An arginine on one strand of the target, flanked by hydrophobic and aromatic side chains, was the landmark of this binding site. The target was an AraC family transcriptional regulator from Hahellaceae, possibly a single domain of it, and the binder was a 65-residue minibinder with three helices. Every structure and binding outcome described here was predicted by computation, and none was measured.

Target sequence: MRVAKDWLSALNAMNGRLRIASAVLALFFCFWSATSTAEVPTAELAKKTEQLKQDIVNLNRELMKLEEDVLYPLDTQVVIFLGVDENAPFTLESVELLIDKKFATSYLYSDREIQALKRGGVQRLHVGNLTTGGHNIQAVFNGRGADNKFFRSTAKASFSKQAGAKYLELRVEPRPGQPMQPTFRIQELR

Starting binder: SNEDIKEVAKILLEELKKQGISPEKFMERYRKKVEEDSDDDDEDDEEDEATLNDLEYYVARAMNQ

Structure prediction before any mutation:
Amino acid sequence: MRVAKDWLSALNAMNGRLRIASAVLALFFCFWSATSTAEVPTAELAKKTEQLKQDIVNLNRELMKLEEDVLYPLDTQVVIFLGVDENAPFTLESVELLIDKKFATSYLYSDREIQALKRGGVQRLHVGNLTTGGHNIQAVFNGRGADNKFFRSTAKASFSKQAGAKYLELRVEPRPGQPMQPTFRIQELR
Amino acid sequence: SNEDIKEVAKILLEELKKQGISPEKFMERYRKKVEEDSDDDDEDDEEDEATLNDLEYYVARAMNQ
């Protein structure tokens, strides 16, 4: 308990804007690769990477103290993410999700949430459980196109659920070859 | 950036596999722990939730690789 909480608290205290993944991202030095003076990690970078691996091991040790029974059932779990491409010519206002023709979730977006998605954030739109076998997913996107007129579109997909968590993604993107037109996709992550 | 969290997710996935830890169980335990510890501050909760969502997403993508 305390190690996981202390780790999260220490990360949150680092300059106030740092989060668990953001602090680790700073350690990974992507800007080092972009500036390109050191292809091989310095001793400092290698030390920070090894510290991250040790932190993961320590964090897992604390997490394993949680009772297995408090976990969401993972063998039947389905997680559906939503992402919006920065260049998508679409202002998403709402989405409605149906699984096997049954309502699963709907969501109304604020301007703040849309800006976060366009900056590359990912929403965990729906978490549920599905039996093994074939399933159908339908997403209805409501919003405004590049001309600021109402635009409604439906994306559909079929997928197979097996044991273990299933991950899907809804994407709003510019249409290839027609970047002023949006396209809406449902794709499997695994 | 998305590139940085993507690399973190790869390192995390590699270490979890090395330790014999289910990535899915790890992420769910971590999410539950964060929820237990963070009920008092909505803005910090939103940032933590966003980070967890990004991390889970890129771990899931890396598992497909």

That arginine, R124, initially lay between the binder's second and third helices, while the first helix rested against the target's L52 and I56. Each design added mutations to the binder in the current lead and was compared with that lead.

The first design, D54L, outperformed the starting binder in silico. The aspartate in helix 3 had hydrogen-bonded to the backbone of target V122. Leucine packed against that valine instead, and binder N53 took over the backbone bond. A nonpolar side chain probably suited this nonpolar neighbor better, and the design became the current lead.

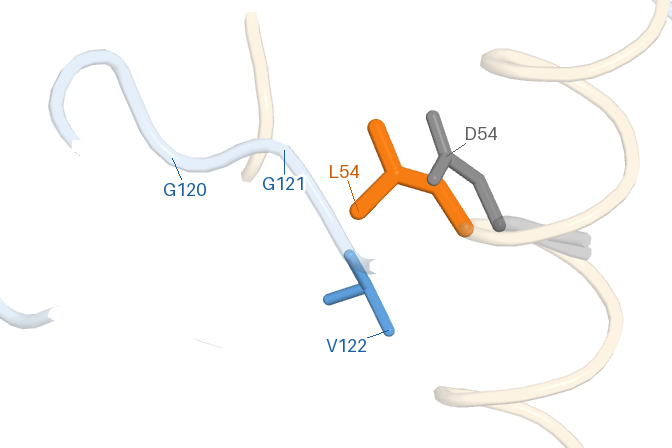
D54L beside target G120, G121 and V122, with the old side chain in gray, the new one in orange and target residues in blue. Only one of the repeated predictions is pictured each time, with dashes for its possible hydrogen bonds; the text follows the consensus of the predictions, so the two can differ.

Combining E7M, I11V and E56Y brought a large predicted loss. The original residues had touched target F28, L52 and F81 respectively, and E56 had formed a salt bridge with target R124. Losing that charge pair may have mattered, but the complex could not be modelled reliably and the cause remained open.

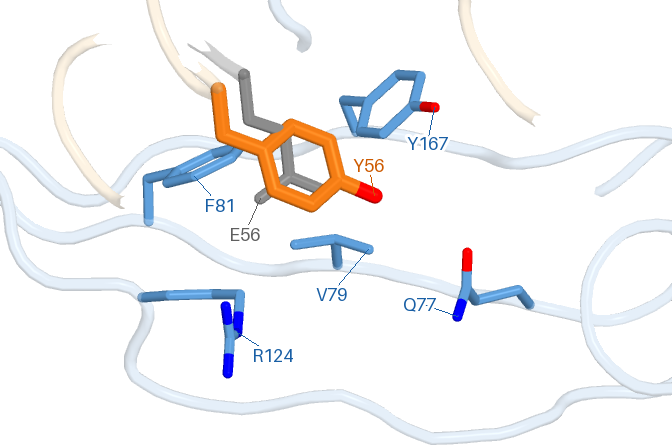
E56Y near target F81, R124 and Y167.

L54T was predicted to bind more weakly. The shorter, more polar threonine only grazed target V122, and binder N53 lost its backbone bond there. Together with D54L, this suggested that the position needed hydrophobic reach.

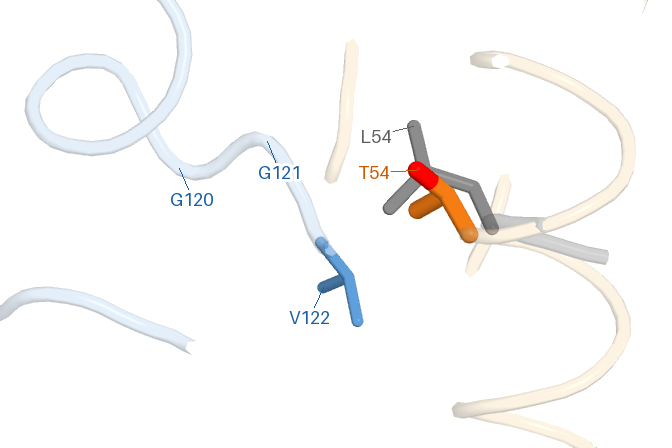
L54T beside target G120, G121 and V122.

With R31Q and D48E, predicted binding was essentially unchanged. Glutamine still lay against target R124, without the like charge of the old arginine. In helix 3, E48 exchanged a salt bridge with target R19 for a hydrogen bond to target S22. The effects may have been small or have cancelled, and neither mutation was kept.

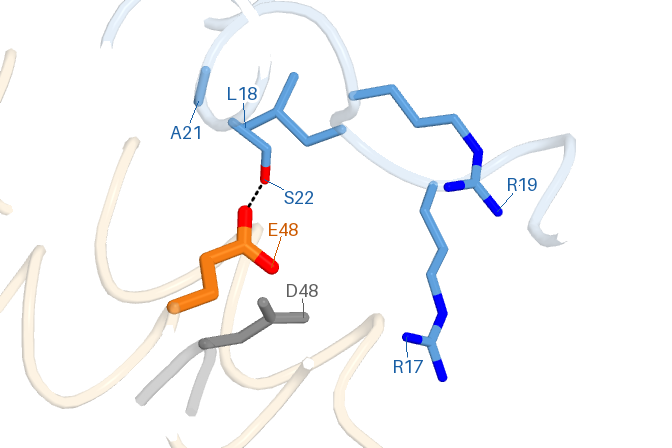
D48E near target R19, A21 and S22.

K25R, in helix 2, was computed to be about neutral. Arginine kept the lysine's contact with target L74, and added packing on L71, a salt bridge with E68 and a bond to the Y72 backbone. The richer contacts did not explain the flat result, and lysine stayed.

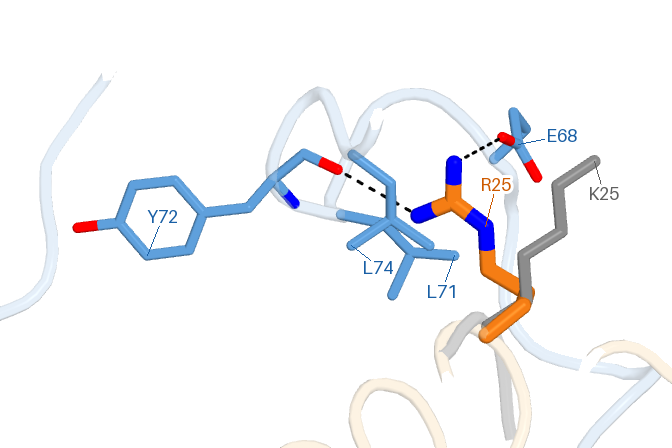
K25R among target E68, L71, Y72 and L74.

The design with R29M and D48F underperformed in silico. Methionine still touched target L63 but traded M64 for L66, while phenylalanine gave up the salt bridge with target R19 to lie on target F29. The binder also shifted, so neither removed charge could be blamed alone.

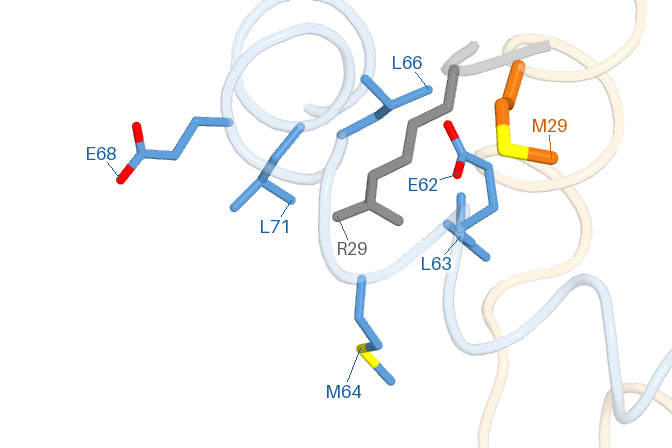
R29M near target L63, M64, L66 and E68.

For Y57H with N64V, both in helix 3, predicted binding was sharply reduced. The tyrosine had packed among target F81, V122, E169 and L189 and hydrogen-bonded to E169, while the asparagine had bonded to the L189 backbone. No dependable binding arrangement emerged. Plausibly histidine was too small for the tyrosine's site, and valine had no polar group to offer.

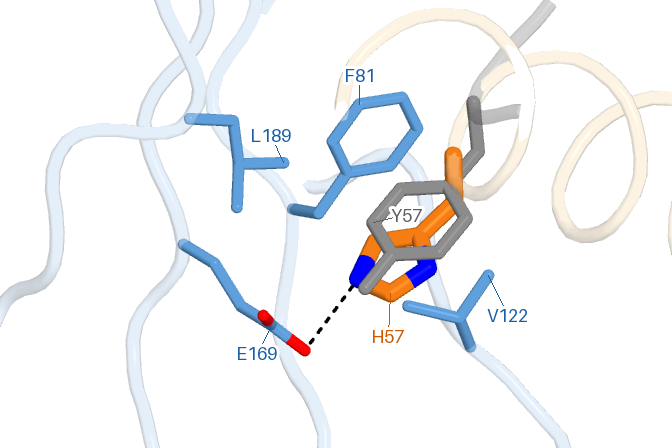
Y57H among target F81, V122, E169 and L189.

Y30D, N64S and Q65M together were computed to be highly unfavorable, leaving the binder's placement uncertain. Y30 had rested on target A21, L59 and L63, a poor setting for a charged aspartate. The mutations also shortened position 64, the partner of target L189, and altered Q65, which had no consistent contact. Their shares could not be separated.

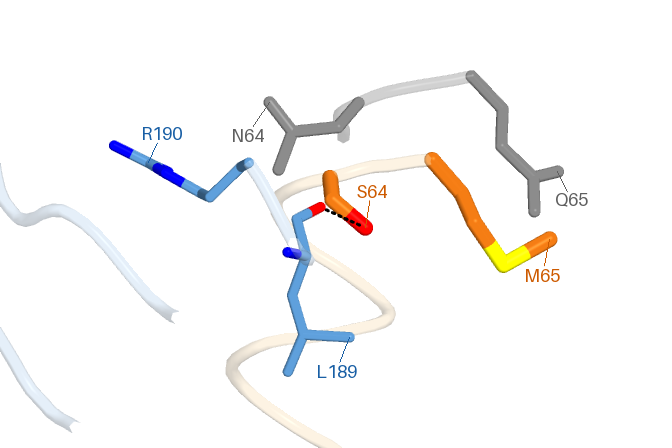
N64S and Q65M near target L189 and R190.

N64W alone gave a predicted loss. Tryptophan still packed against target L189 and R190, but the hydrogen bond to the L189 backbone disappeared. Bulk apparently could not replace the asparagine's amide.

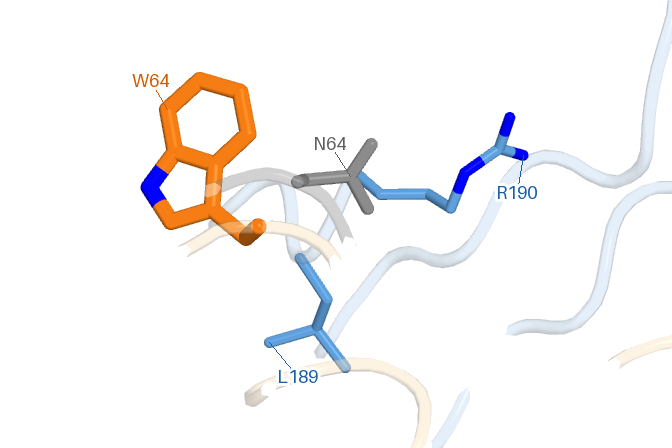
N64W beside target L189 and R190.

Next came E28Q, N53D and A60V, and predicted binding was improved. Position 28 left target Q77 and R124 to pack on L71 and Y72 and bond to the Y72 backbone. The new D53 moved its backbone bond from target V122 to R124, placing a negative charge near that arginine. V60 extended the alanine's contact with target Y167 to L189 and R190. Any of these could have helped, and all entered the current lead.

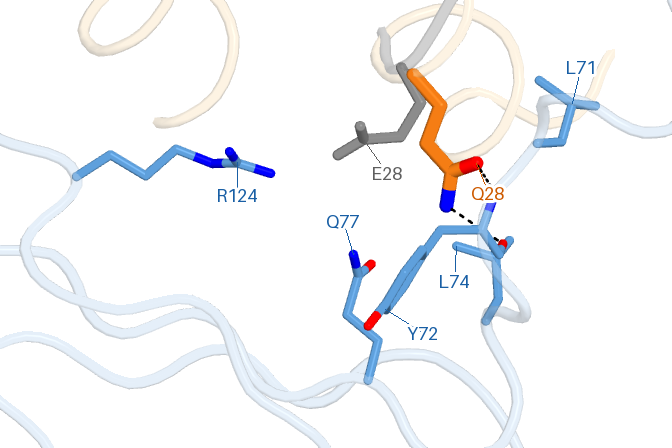
E28Q near target L71, Y72, Q77 and R124.

A design carrying V8W, Q28I and K32F was predicted to bind far more weakly. In helix 1, tryptophan kept target L52 but traded W7 and W32 for F28. Isoleucine lost the bond to target Y72, and phenylalanine merely retained the lysine's partners, target L66 and V70. The binder moved, perhaps to accommodate the added bulk.

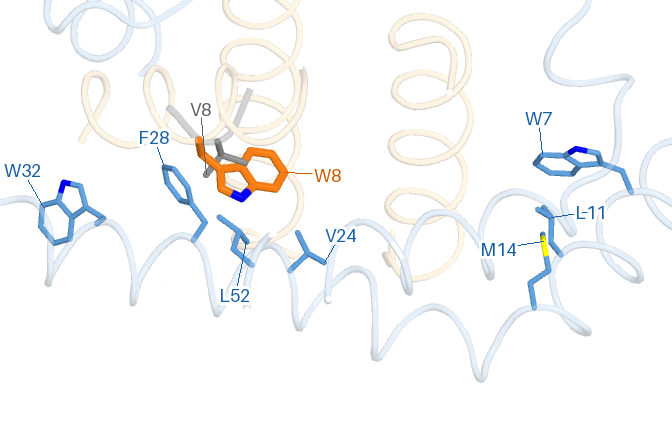
V8W among target W7, F28, W32 and L52.

D39W with D53W underperformed badly in silico. Position 39, in a loop, had no lasting target contact before or after. W53 lay on target Q123 and R124 without the aspartate's charge or backbone bond, making it the likelier cause. The binder also shifted, and its R29 lost a salt bridge with target E68.

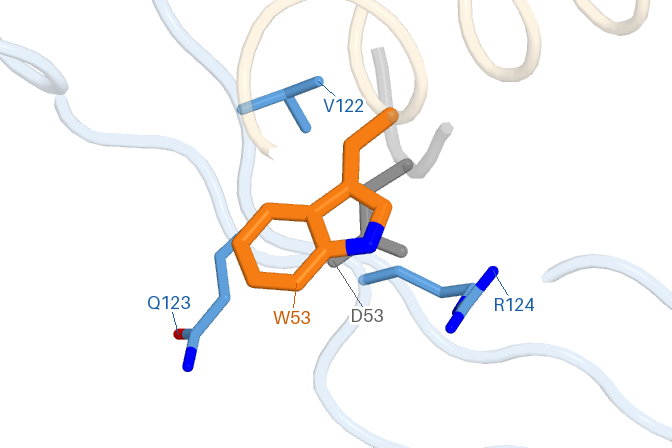
D53W beside target V122, Q123 and R124.

Q28K, A50R and L54E produced a large predicted loss. Lysine bonded to the backbone of target V70 instead of Y72, and R50 only brushed target A116 and V122. E54 left that valine for a hydrogen bond to target N15. Although not isolated, this fitted the earlier preference for leucine over polar residues at position 54.

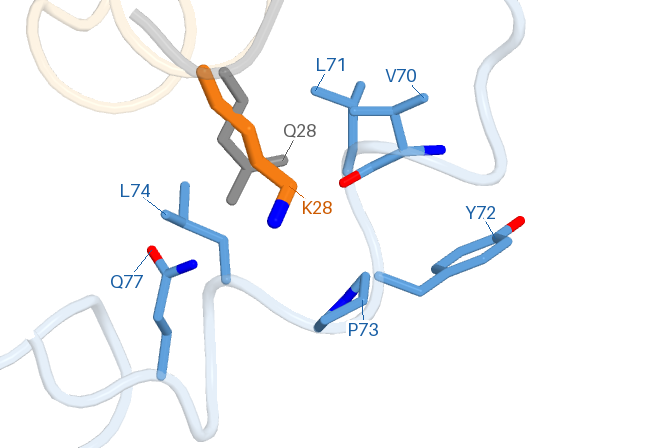
Q28K near target V70, L71, Y72 and P73.

Pairing D53N with V60F was computed to be strongly unfavorable. The restored asparagine touched target R124 without bonding to its backbone, and phenylalanine kept target Y167 and R190 but lost L189. The ring may have been too large for the space that valine filled, though the lost charge could also have contributed.

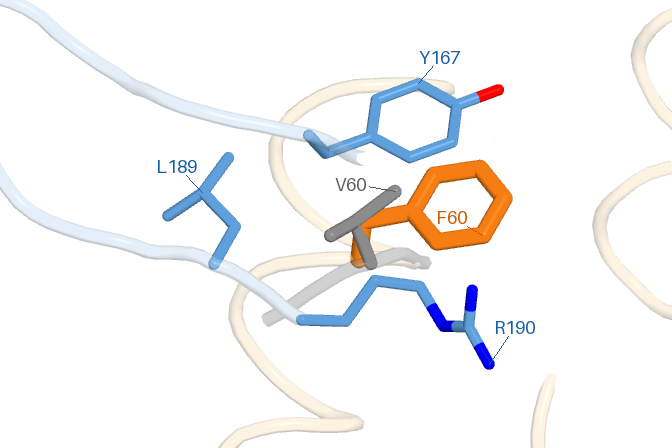
V60F near target Y167, L189 and R190.

When Y30L accompanied V60F, predicted binding was greatly reduced. The tyrosine had bonded to the backbone of target A4 and L8 and packed on A4, W7, L59 and L63, whereas leucine reached only L63. F60 again missed target L189. Both positions came under suspicion, but neither was tested alone.

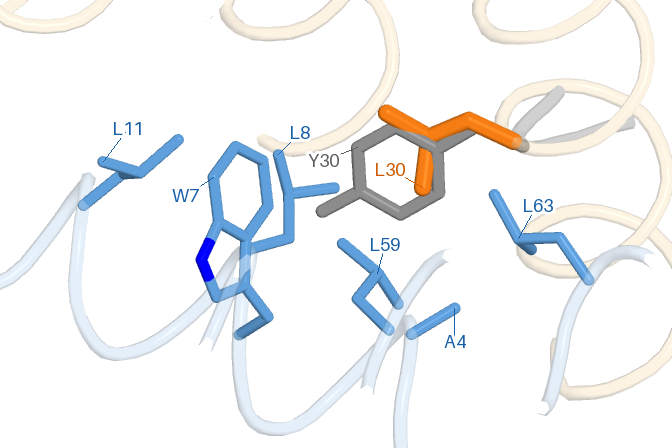
Y30L among target A4, W7, L8, L59 and L63.

E24R, in helix 2, was predicted to bind much more weakly. Arginine kept the glutamate's packing on target L74 and Y167 and added A165, so lost packing was no explanation. Charge was more plausible, since E24 had paired with target R190 in several models, including the starting one.

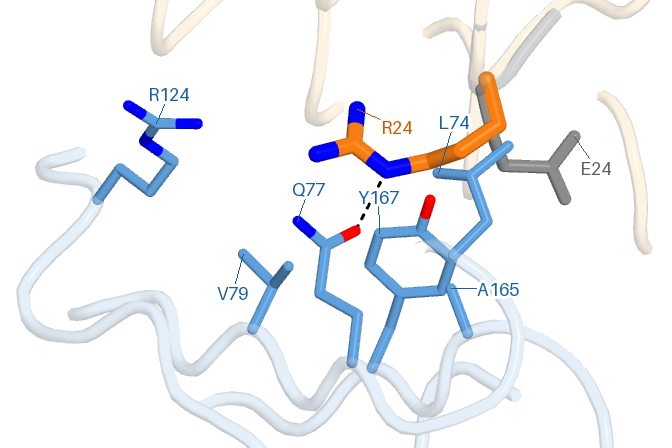
E24R near target L74, R124, A165 and Y167.

E15K, in helix 1, underperformed in silico. Glutamate had rested on target K53, I56 and V57, but lysine kept only I56. The binder shifted, and its I11 lost target L52 and K53. Repulsion between the two lysines was a reasonable inference.

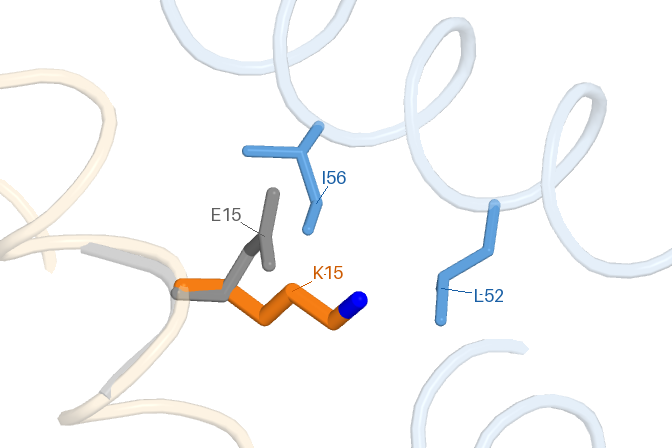
E15K near target L52 and I56, with the old binder laid onto the new pose.

D37E with E46F gave a predicted gain. At position 37 in helix 2, aspartate had touched only target K5, while the longer glutamate packed on R2, A4 and K5 and bonded to the backbone of A4 and K5. In helix 3, F46 replaced a salt bridge with target R112 and a like-charge approach to E113 with packing against both. Better reach and relieved repulsion were both plausible reasons, and the pair was kept.

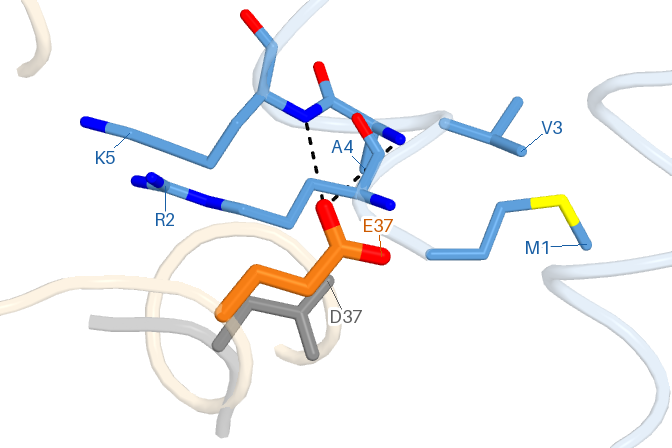
D37E beside target R2, A4 and K5.

That design was the best overall. It carried E28Q, D37E, E46F, N53D, D54L and A60V, had a confidently modelled interface, and far outperformed the starting binder in silico.

Final binder: SNEDIKEVAKILLEELKKQGISPEKFMQRYRKKVEEESDDDDEDDFEDEATLDLLEYYVVRAMNQ

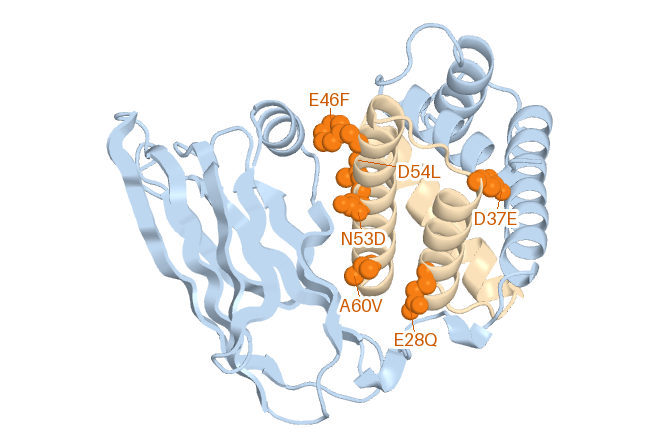
The final complex, with the target in pale blue, the binder in pale orange and side chains that differ from the start as orange spheres.

The clearest preferences in the predictions came from single mutations. They favored leucine at binder position 54 against target V122, asparagine at 64 to bond with the target L189 backbone, and glutamate over a basic residue at 15 and 24, near target K53 and Y167 respectively. Position 25 accepted lysine or arginine.

With less certainty, because the mutations came in groups, the predictions favored tyrosines at binder positions 30 and 57, combining hydrophobic packing with hydrogen bonds, and acidic residues at 53 and 56 beside target R124. They also leaned toward glutamine at 28 for the target Y72 backbone, a compact valine at 60, glutamate at 37 and phenylalanine at 46. The changes to avoid, on this computed evidence, were positive charge at 15 or 24, polar residues at 54, smaller replacements for the two tyrosines, and large aromatic rings at 8, 53, 60 or 64.